# Mutating a nanobody against antibiotic biosynthesis monooxygenase

The target, antibiotic biosynthesis monooxygenase: MVIIYAEIDVDPAGQHETLANSVAFANESLGERGCIGYLFTLDSQKPGLMYVLERWENDEDLEAHMHTARSADFAKWMTGVARKVRVNRYTVSDDKSDSFRQASTELMGDSVET

The starting nanobody, numbered sequentially along its chain: QVQLVESGGGLVQPGGSLRLSCAASGFTISDYVIGWYRQAPGKQRELVARFVDGFPPYYADSVKGRFTISGDNAKNTVYLQMNSLKPEDTAVYYCNAESLPGLLFGGGPSYWGQGTQVTVSS

Predicted starting complex, target first:
Amino acid sequence: MVIIYAEIDVDPAGQHETLANSVAFANESLGERGCIGYLFTLDSQKPGLMYVLERWENDEDLEAHMHTARSADFAKWMTGVARKVRVNRYTVSDDKSDSFRQASTELMGDSVET
Amino acid sequence: QVQLVESGGGLVQPGGSLRLSCAASGFTISDYVIGWYRQAPGKQRELVARFVDGFPPYYADSVKGRFTISGDNAKNTVYLQMNSLKPEDTAVYYCNAESLPGLLFGGGPSYWGQGTQVTVSS
Repeated sequence: MVIIYAEIDVDPAGQHETLANSVAFANESLGERGCIGYLFTLDSQKPGLMYVLERWENDEDLEAHMHTARSADFAKWMTGVARKVRVNRYTVSDDKSDSFRQASTELMGDSVET
Repeated sequence: QVQLVESGGGLVQPGGSLRLSCAASGFTISDYVIGWYRQAPGKQRELVARFVDGFPPYYADSVKGRFTISGDNAKNTVYLQMNSLKPEDTAVYYCNAESLPGLLFGGGPSYWGQGTQVTVSS
């Protein structure tokens, strides 16, 4: 699994319009192969600060997304509104969250196995 | 293979003008985000202006109305026209090229020029 974490600093005067356009891009992207999640949000205390969290099944599906015409156009538009962009890309080799869900499933069913 | 060469820096009096050039080779500027950054002694490097072909440029608040960024695709060059220069504009000015995917998703190439000195002093 691949995770994109980003921080985008924009002019606070335009932050809600920037967010709305970004959410529209994210909602279209959720229909793409390997897109597990795509979230934009604003910081509740720091005006103009946006966060992005993306989850992709693998590097191949993320790479395909990155090179679409839609992604290029969104990136170009963002260059005119973003003061700063900071991006981290993580490859996740292990996800231990399922240990909690697996235990809860076993408690709720007679023969539930994962 | 990718190279950015800044030029046009120098010494100028307050209220004067300079035109910086960023000549690119090894890629086409229309496929990249081109930024001008500056760094004064003891300060962090800061974004001044950003150019991408076909879209409105970005300007830092400190330079709006005084600086103009533009591109010439035929010369593969981005310009920064700096008017009404102030002592506070004194810095080394760097050109940067970043791939469009790299801007939002990371992992793309990012290239820097060597910088050109701008000094505003009477």

Every structure and binding outcome here is a prediction, with no experimental measurement behind it.

## Mutant 1: Phe105Tyr and Gly106Tyr

In the nanobody's CDR3, Phe105 packed against the target's Glu54, His65 and Met66, while Gly106 only grazed Met66, Val87 and Arg89. With tyrosine at both positions, computed binding went down sharply.

No reliable pose emerged. Glycine allows tight backbone turns and takes little room, so a ring at 106 may have disrupted the loop, though the two mutations could not be separated.

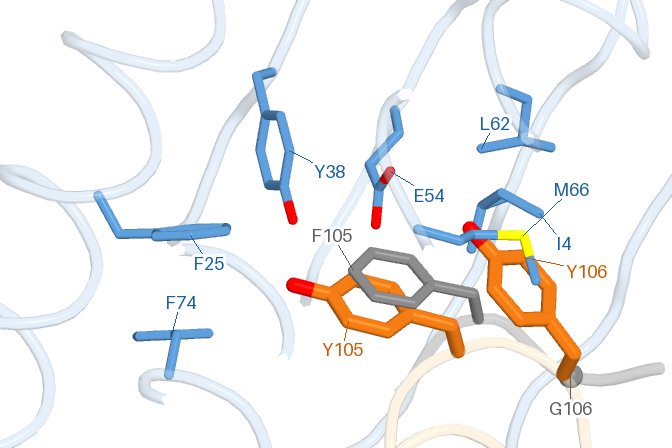
Phe105Tyr and Gly106Tyr near the target's Tyr38, Glu54 and Met66, with old side chains gray, new ones orange and target residues blue. Only one of the repeated predictions is pictured each time, with dashes for its possible hydrogen bonds; the text follows the consensus of the predictions, so the two can differ.

## Mutant 2: Leu100Ile and Gly106Arg

Leu100, also in CDR3, rested on the target's helical Ala75 and Lys76, and Gly106 sat at the edge of contact. The pair was expected to reduce affinity greatly.

The model could not place this binder with confidence. Isoleucine branches closer to the backbone than leucine, and arginine would bring bulk and positive charge near the target's Arg89. Either could have been responsible.

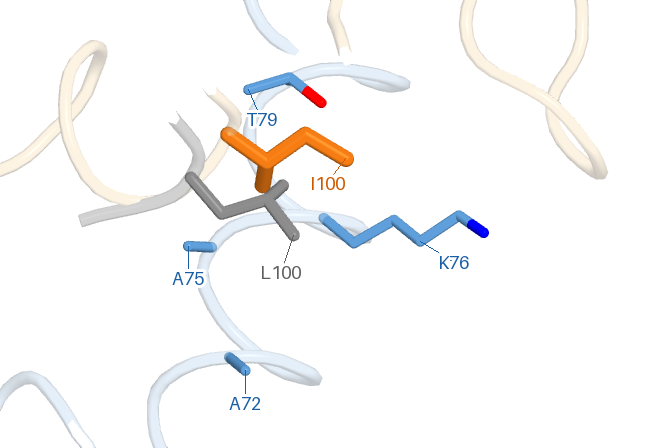
Leu100Ile beside the target's Ala72, Ala75, Lys76 and Thr79.

## Mutant 3: Val52Ser and Leu100Tyr

Val52 in CDR2 and Leu100 in CDR3 both touched the target's Lys76, with Leu100 also covering Ala75. This mutant scored far below the starting design in predicted binding.

Its placement was uncertain. Lysine's long hydrocarbon stem suits nonpolar neighbors, and a small polar serine and a bulky tyrosine may have spoiled that fit.

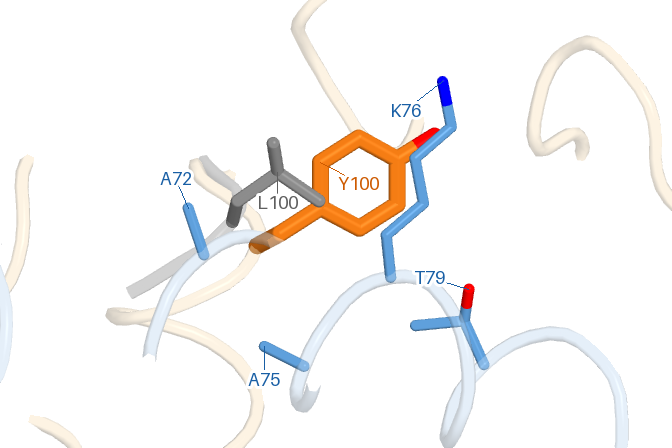
Leu100Tyr with the target's Ala72, Ala75, Lys76 and Thr79.

## Mutant 4: Tyr58Asn and Leu100Val

The CDR2 residue Tyr58 lay against the target's Gly80 and Arg83, and Leu100 against Ala75 and Lys76. Computed binding went down.

There was no dependable pose to inspect. Both replacements were smaller, so they may have fallen short of the surfaces their predecessors covered. The starting design remained the best so far.

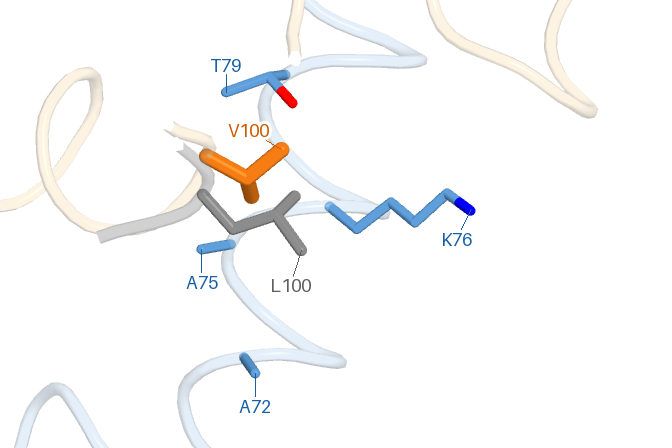
Leu100Val next to the target's Ala72, Ala75, Lys76 and Thr79.

## Mutant 5: Pro57Met

Pro57 in CDR2 had no consistent contact with the target. Methionine here was expected to enhance affinity, and it was carried forward.

Met57 packed on the target's Lys76 and Gly80. The binder's Asp53 gained a salt bridge to Lys76 and its Leu47 reached Arg83, while Phe55 let go of Lys76 and Trp77. A flexible nonpolar chain probably suited the helix surface, and removing proline may have let the loop resettle.

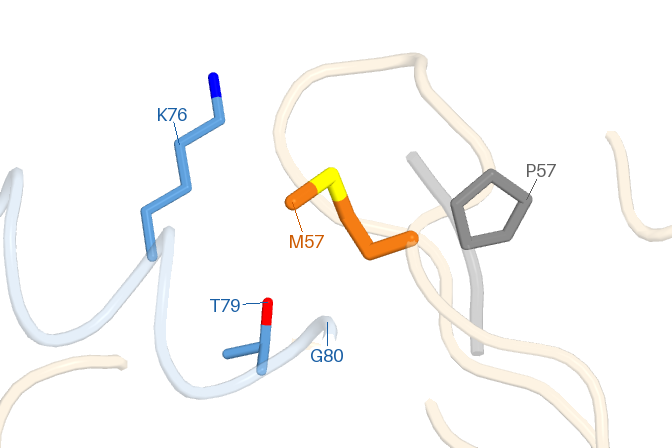
Pro57Met by the target's Lys76, Thr79 and Gly80.

## Mutant 6: Tyr58Glu

The binder's Tyr58 still covered the target's Gly80 and Arg83. Swapping it for glutamate was expected to hurt binding badly.

The pose shifted, leaving Glu58 against Lys84. The binder's Arg50 traded its hydrogen bond to the Thr79 backbone for one to Val85, Val33 left Thr79, and Leu47 left Arg83. An acid might seem a natural partner for Arg83, but no salt bridge appeared. Glutamate probably could not replace the packing that held this edge in place.

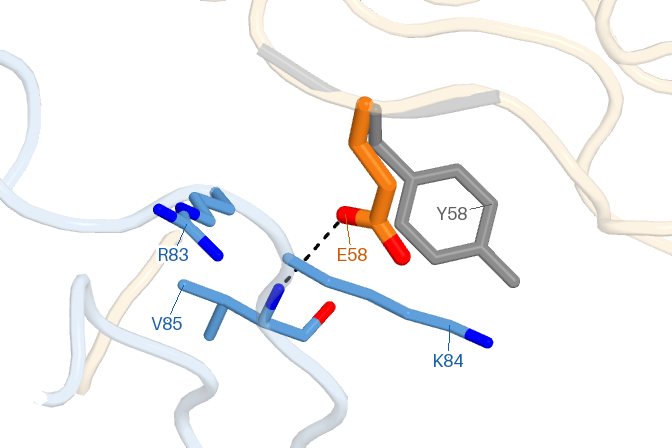
Tyr58Glu near the target's Arg83, Lys84 and Val85, with the old binder laid onto the new pose.

## Mutant 7: Leu104Met and Gly106Thr

In CDR3, Leu104 nestled against the target's Phe74, Ala75 and Met78, while Gly106 brushed Met66 and Val87. Predicted binding fell far below that of the best design so far.

No convincing complex formed. Methionine kept the nonpolar character but not leucine's branched shape, and threonine restricted a flexible backbone position. Every mutant replacing Gly106 had now fared poorly, though always alongside another change.

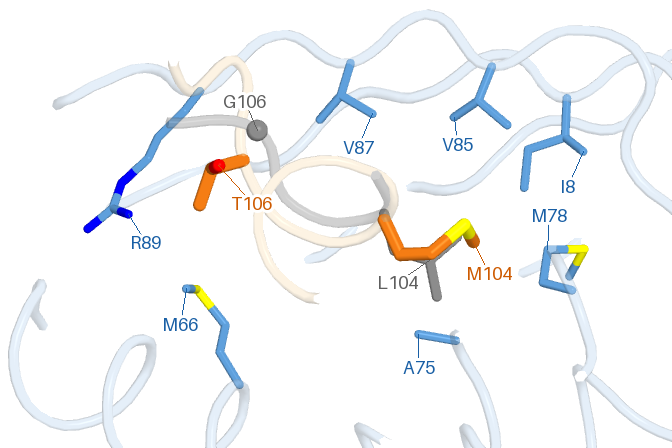
Leu104Met and Gly106Thr among the target's Met66, Ala75, Met78 and Val87.

## Mutant 8: Phe55Ile and Phe105Tyr

The binder's Phe55 no longer held a steady contact, whereas Phe105 still packed on the target's Glu54, His65 and Met66. Computed binding went up, and both mutations joined the best design so far.

Tyr105 kept that packing, added Leu62, and hydrogen-bonded to Tyr38 and His65. Ile55 only skimmed Lys76. The new hydroxyl offered the likelier explanation, although it was not tested alone. The result also cast suspicion on Gly106Tyr in mutant 1.

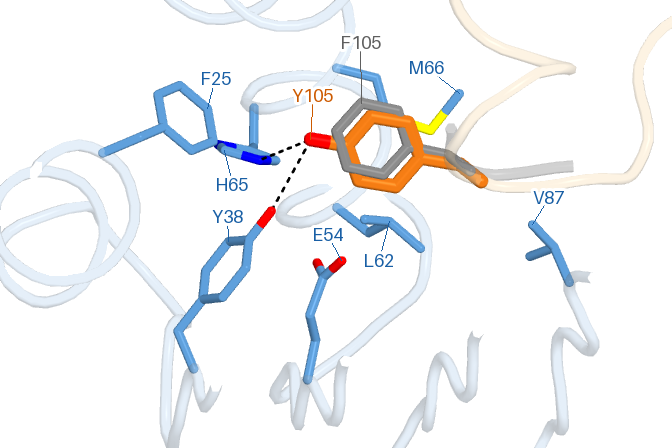
Phe105Tyr among the target's Tyr38, Glu54, Leu62, His65 and Met66.

## Mutant 9: Tyr58Phe and Leu103Ala

Tyr58 lay on the target's Gly80 and Arg83, and Leu103 in CDR3 spanned helical Thr79 and Val85 on a strand. Together, the mutations were expected to reduce affinity steeply.

The binder's position was unresolved. Phenylalanine removed only a hydroxyl, while alanine removed most of a side chain, so a gap at 103 was a plausible but unproven cause.

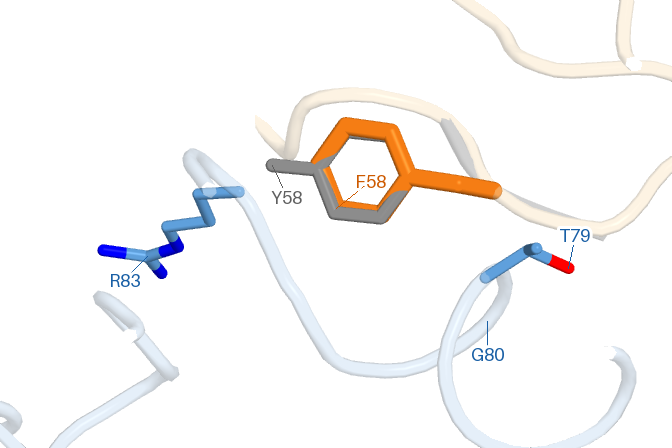
Tyr58Phe near the target's Thr79, Gly80 and Arg83, with the mutant laid onto the earlier design's pose.

## Mutant 10: Val52Gln and Met57His

The binder's Val52 and Met57 both packed on the target's Lys76 and Thr79, and Met57 extended to Gly80. In predicted binding, the mutant scored well below the best design so far.

No trustworthy pose came out. Both replacements were more polar, and burying them against this helix without hydrogen-bond partners may have been costly.

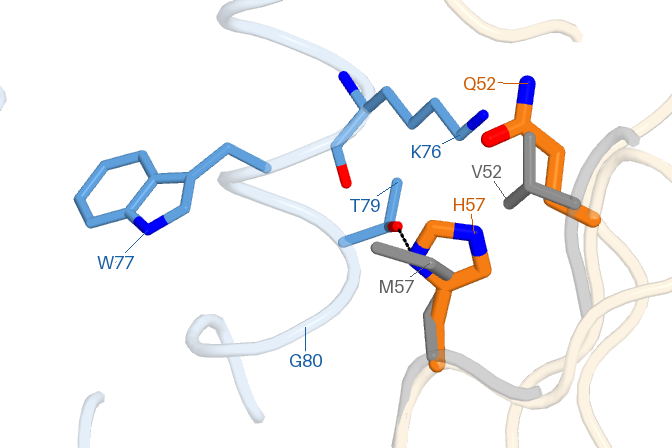
Met57His and Val52Gln beside the target's Lys76, Trp77, Thr79 and Gly80.

## Mutant 11: Leu100Val and Leu103Val

Leu100 now touched the target's Ala72, Ala75 and Lys76, while Leu103 met Thr79 and Val85. With valine at both CDR3 sites, computed binding went down a long way.

The model found no firm arrangement. Valine is nonpolar like leucine but a carbon shorter, suggesting that reach or shape mattered at one or both positions.

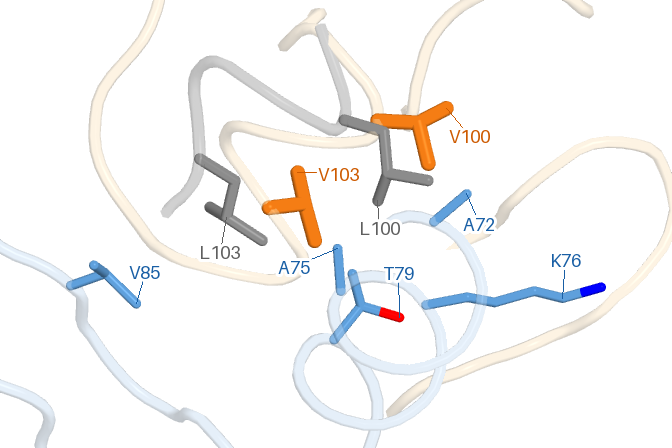
Leu100Val and Leu103Val near the target's Ala75, Lys76, Thr79 and Val85, with the mutant laid onto the earlier design's pose.

## Mutant 12: Tyr105Pro

The binder's Tyr105 hydrogen-bonded to the target's Tyr38 and His65 and packed on Glu54, Leu62, His65 and Met66. Proline in its place was expected to hurt binding severely.

The complex could not be modelled confidently. Proline's short side chain loops back onto its own backbone, so it probably left the pocket empty while constraining CDR3.

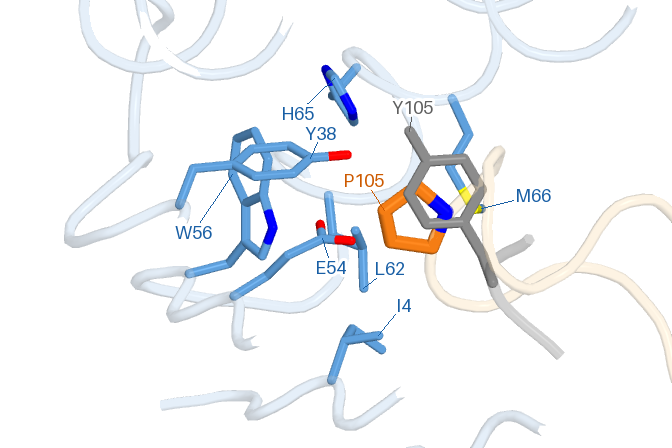
Tyr105Pro with the target's Tyr38, Glu54, Leu62, His65 and Met66.

## Mutant 13: Leu103Phe and Tyr105Glu

Leu103 packed on the target's Thr79 and Val85, and Tyr105 occupied the pocket around Tyr38, Glu54 and His65. This combination was expected to enhance affinity, making it the best design so far.

Phe103 added contact with Met78. Glu105 packed on Ile4, Glu54 and Met66 and made a backbone hydrogen bond with Arg89, but it lost tyrosine's hydrogen bonds and put negative charge near Glu54. The binder's Leu104 moved from Ala75 toward Ile8 and Val85, and Pro101 reached His67. Fuller nonpolar packing may have outweighed the repulsion, but neither mutation could be credited alone.

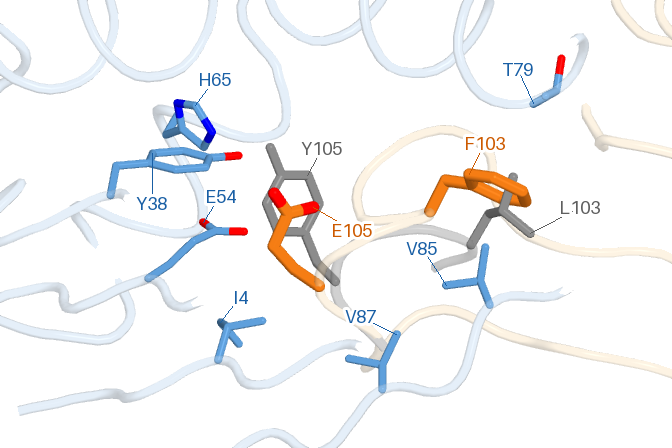
Tyr105Glu and Leu103Phe among the target's Ile4, Glu54, Thr79 and Val85.

## Mutant 14: Leu100Tyr and Glu105Asn

The binder's Leu100 sat on the target's Ala75 and Lys76, while Glu105 touched Ile4, Glu54 and Met66 and had a backbone hydrogen bond with Arg89. Computed binding dropped heavily.

No credible pose showed why. Asparagine removed the charge near Glu54 but also shortened the side chain, and tyrosine may have been a poor shape for position 100.

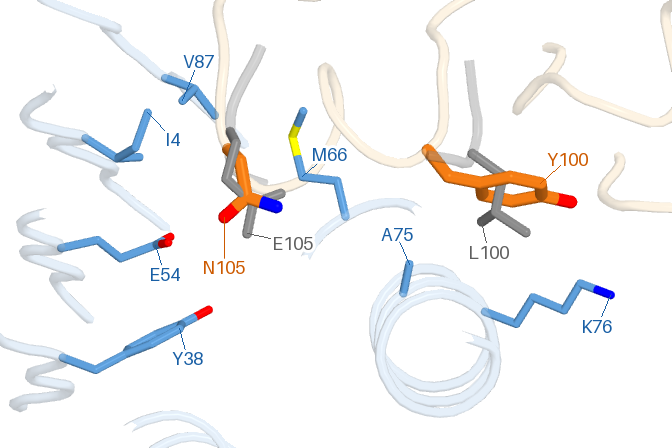
Glu105Asn and Leu100Tyr near the target's Glu54, Met66, Ala75 and Lys76.

## Mutant 15: Tyr58Arg and Glu105Tyr

Tyr58 packed on the target's Gly80 and Arg83, and Glu105 remained close to the like-charged Glu54. The mutant scored above the best design so far in predicted binding, and both mutations were kept.

Arg58 preserved the packing, formed a salt bridge with Asp11, and hydrogen-bonded to the backbone of Gly80 and Val81. Backbone carbonyls at a helix end suit arginine, which may have offset its nearness to Arg83. Tyr105 regained its hydrogen bonds to Tyr38 and His65 and removed the charge conflict with Glu54. Both changes plausibly contributed.

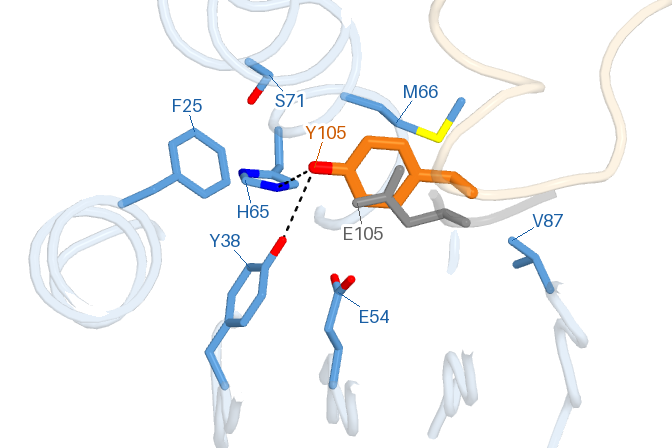
Glu105Tyr among the target's Phe25, Tyr38, Glu54, His65 and Met66.

## Mutant 16: Arg58Tyr and Tyr105Met

The binder's Arg58 bonded to the target's Asp11 and the Gly80 and Val81 backbone, and Tyr105 to Tyr38 and His65. Replacing both was expected to reduce affinity substantially.

Tyr58 still packed on Gly80 and Arg83, and Met105 on Glu54 and Met66, but those polar bonds were gone. Packing alone apparently could not compensate, even with the binder's Leu47 back on Arg83.

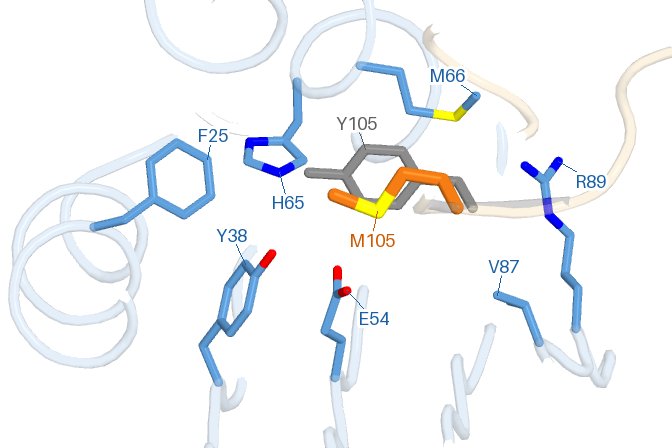
Tyr105Met beside the target's Tyr38, Glu54, His65 and Met66.

## Mutant 17: Arg58Tyr and Leu100Phe

Arg58 linked the target's Asp11 with the helix end, while Leu100 covered Ala72, Ala75 and Lys76. Computed binding went down markedly.

Tyr58 touched only Arg83, and Phe100 missed Ala72. The binder's Met57 also lost Lys76, and Tyr105 lost Leu62. This drop and the previous one shared the removal of Arg58, which suggested its importance without isolating it.

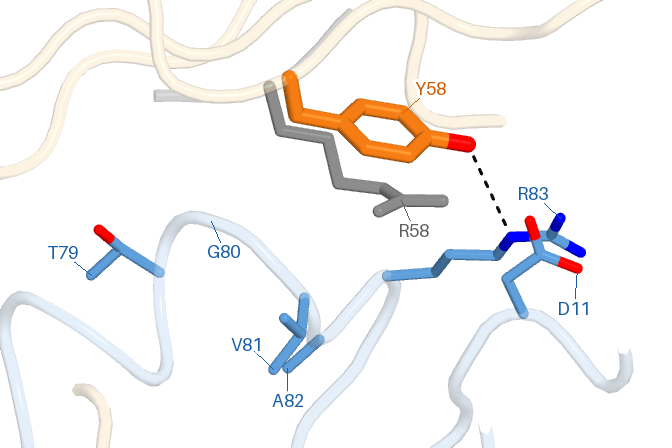
Arg58Tyr with the target's Asp11, Gly80, Val81 and Arg83.

## What this target wants from a binder

The best design overall was mutant 15, carrying Phe55Ile, Pro57Met, Tyr58Arg, Leu103Phe and Phe105Tyr. It had a confidently modelled interface and scored far above the starting design in predicted binding.

Its sequence: QVQLVESGGGLVQPGGSLRLSCAASGFTISDYVIGWYRQAPGKQRELVARFVDGIPMRYADSVKGRFTISGDNAKNTVYLQMNSLKPEDTAVYYCNAESLPGFLYGGGPSYWGQGTQVTVSS

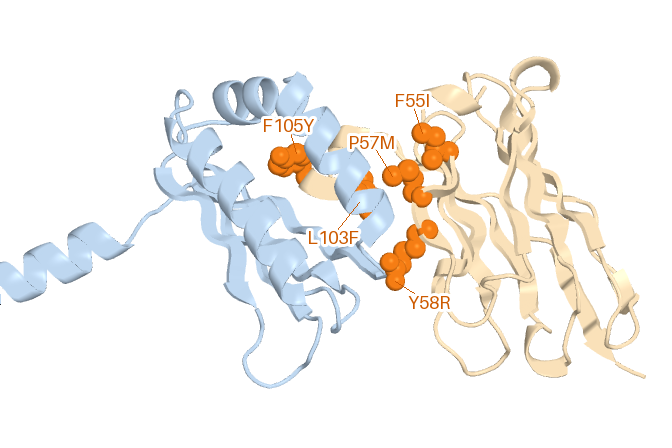
The whole final complex, with the target pale blue, the binder pale orange and side chains that differ from the start as orange spheres.

The predictions favored nonpolar cover for the target's helix from Ala72 to Gly80, supplied by the binder's Val33, Val52, Met57, Leu100, Phe103 and Leu104. Methionine at 57 was the only improvement shown in isolation. Position 103 suited a large hydrophobic side chain spanning Met78, Thr79 and Val85.

They also favored well-placed polar anchors: the binder's Arg50 on the target's Thr79 and Ala82 backbone, Asp53 on Lys76, and Arg58 on Asp11 and the helix end. At 105, tyrosine combined packing with hydrogen bonds to Tyr38 and His65, though glutamate was tolerated alongside Phe103.

The clearest things to avoid were glutamate at 58 and proline at 105. With less certainty, because these mutations came in pairs, the predictions also argued against replacing Leu100 or Gly106, shrinking 103, or making 52 and 57 polar.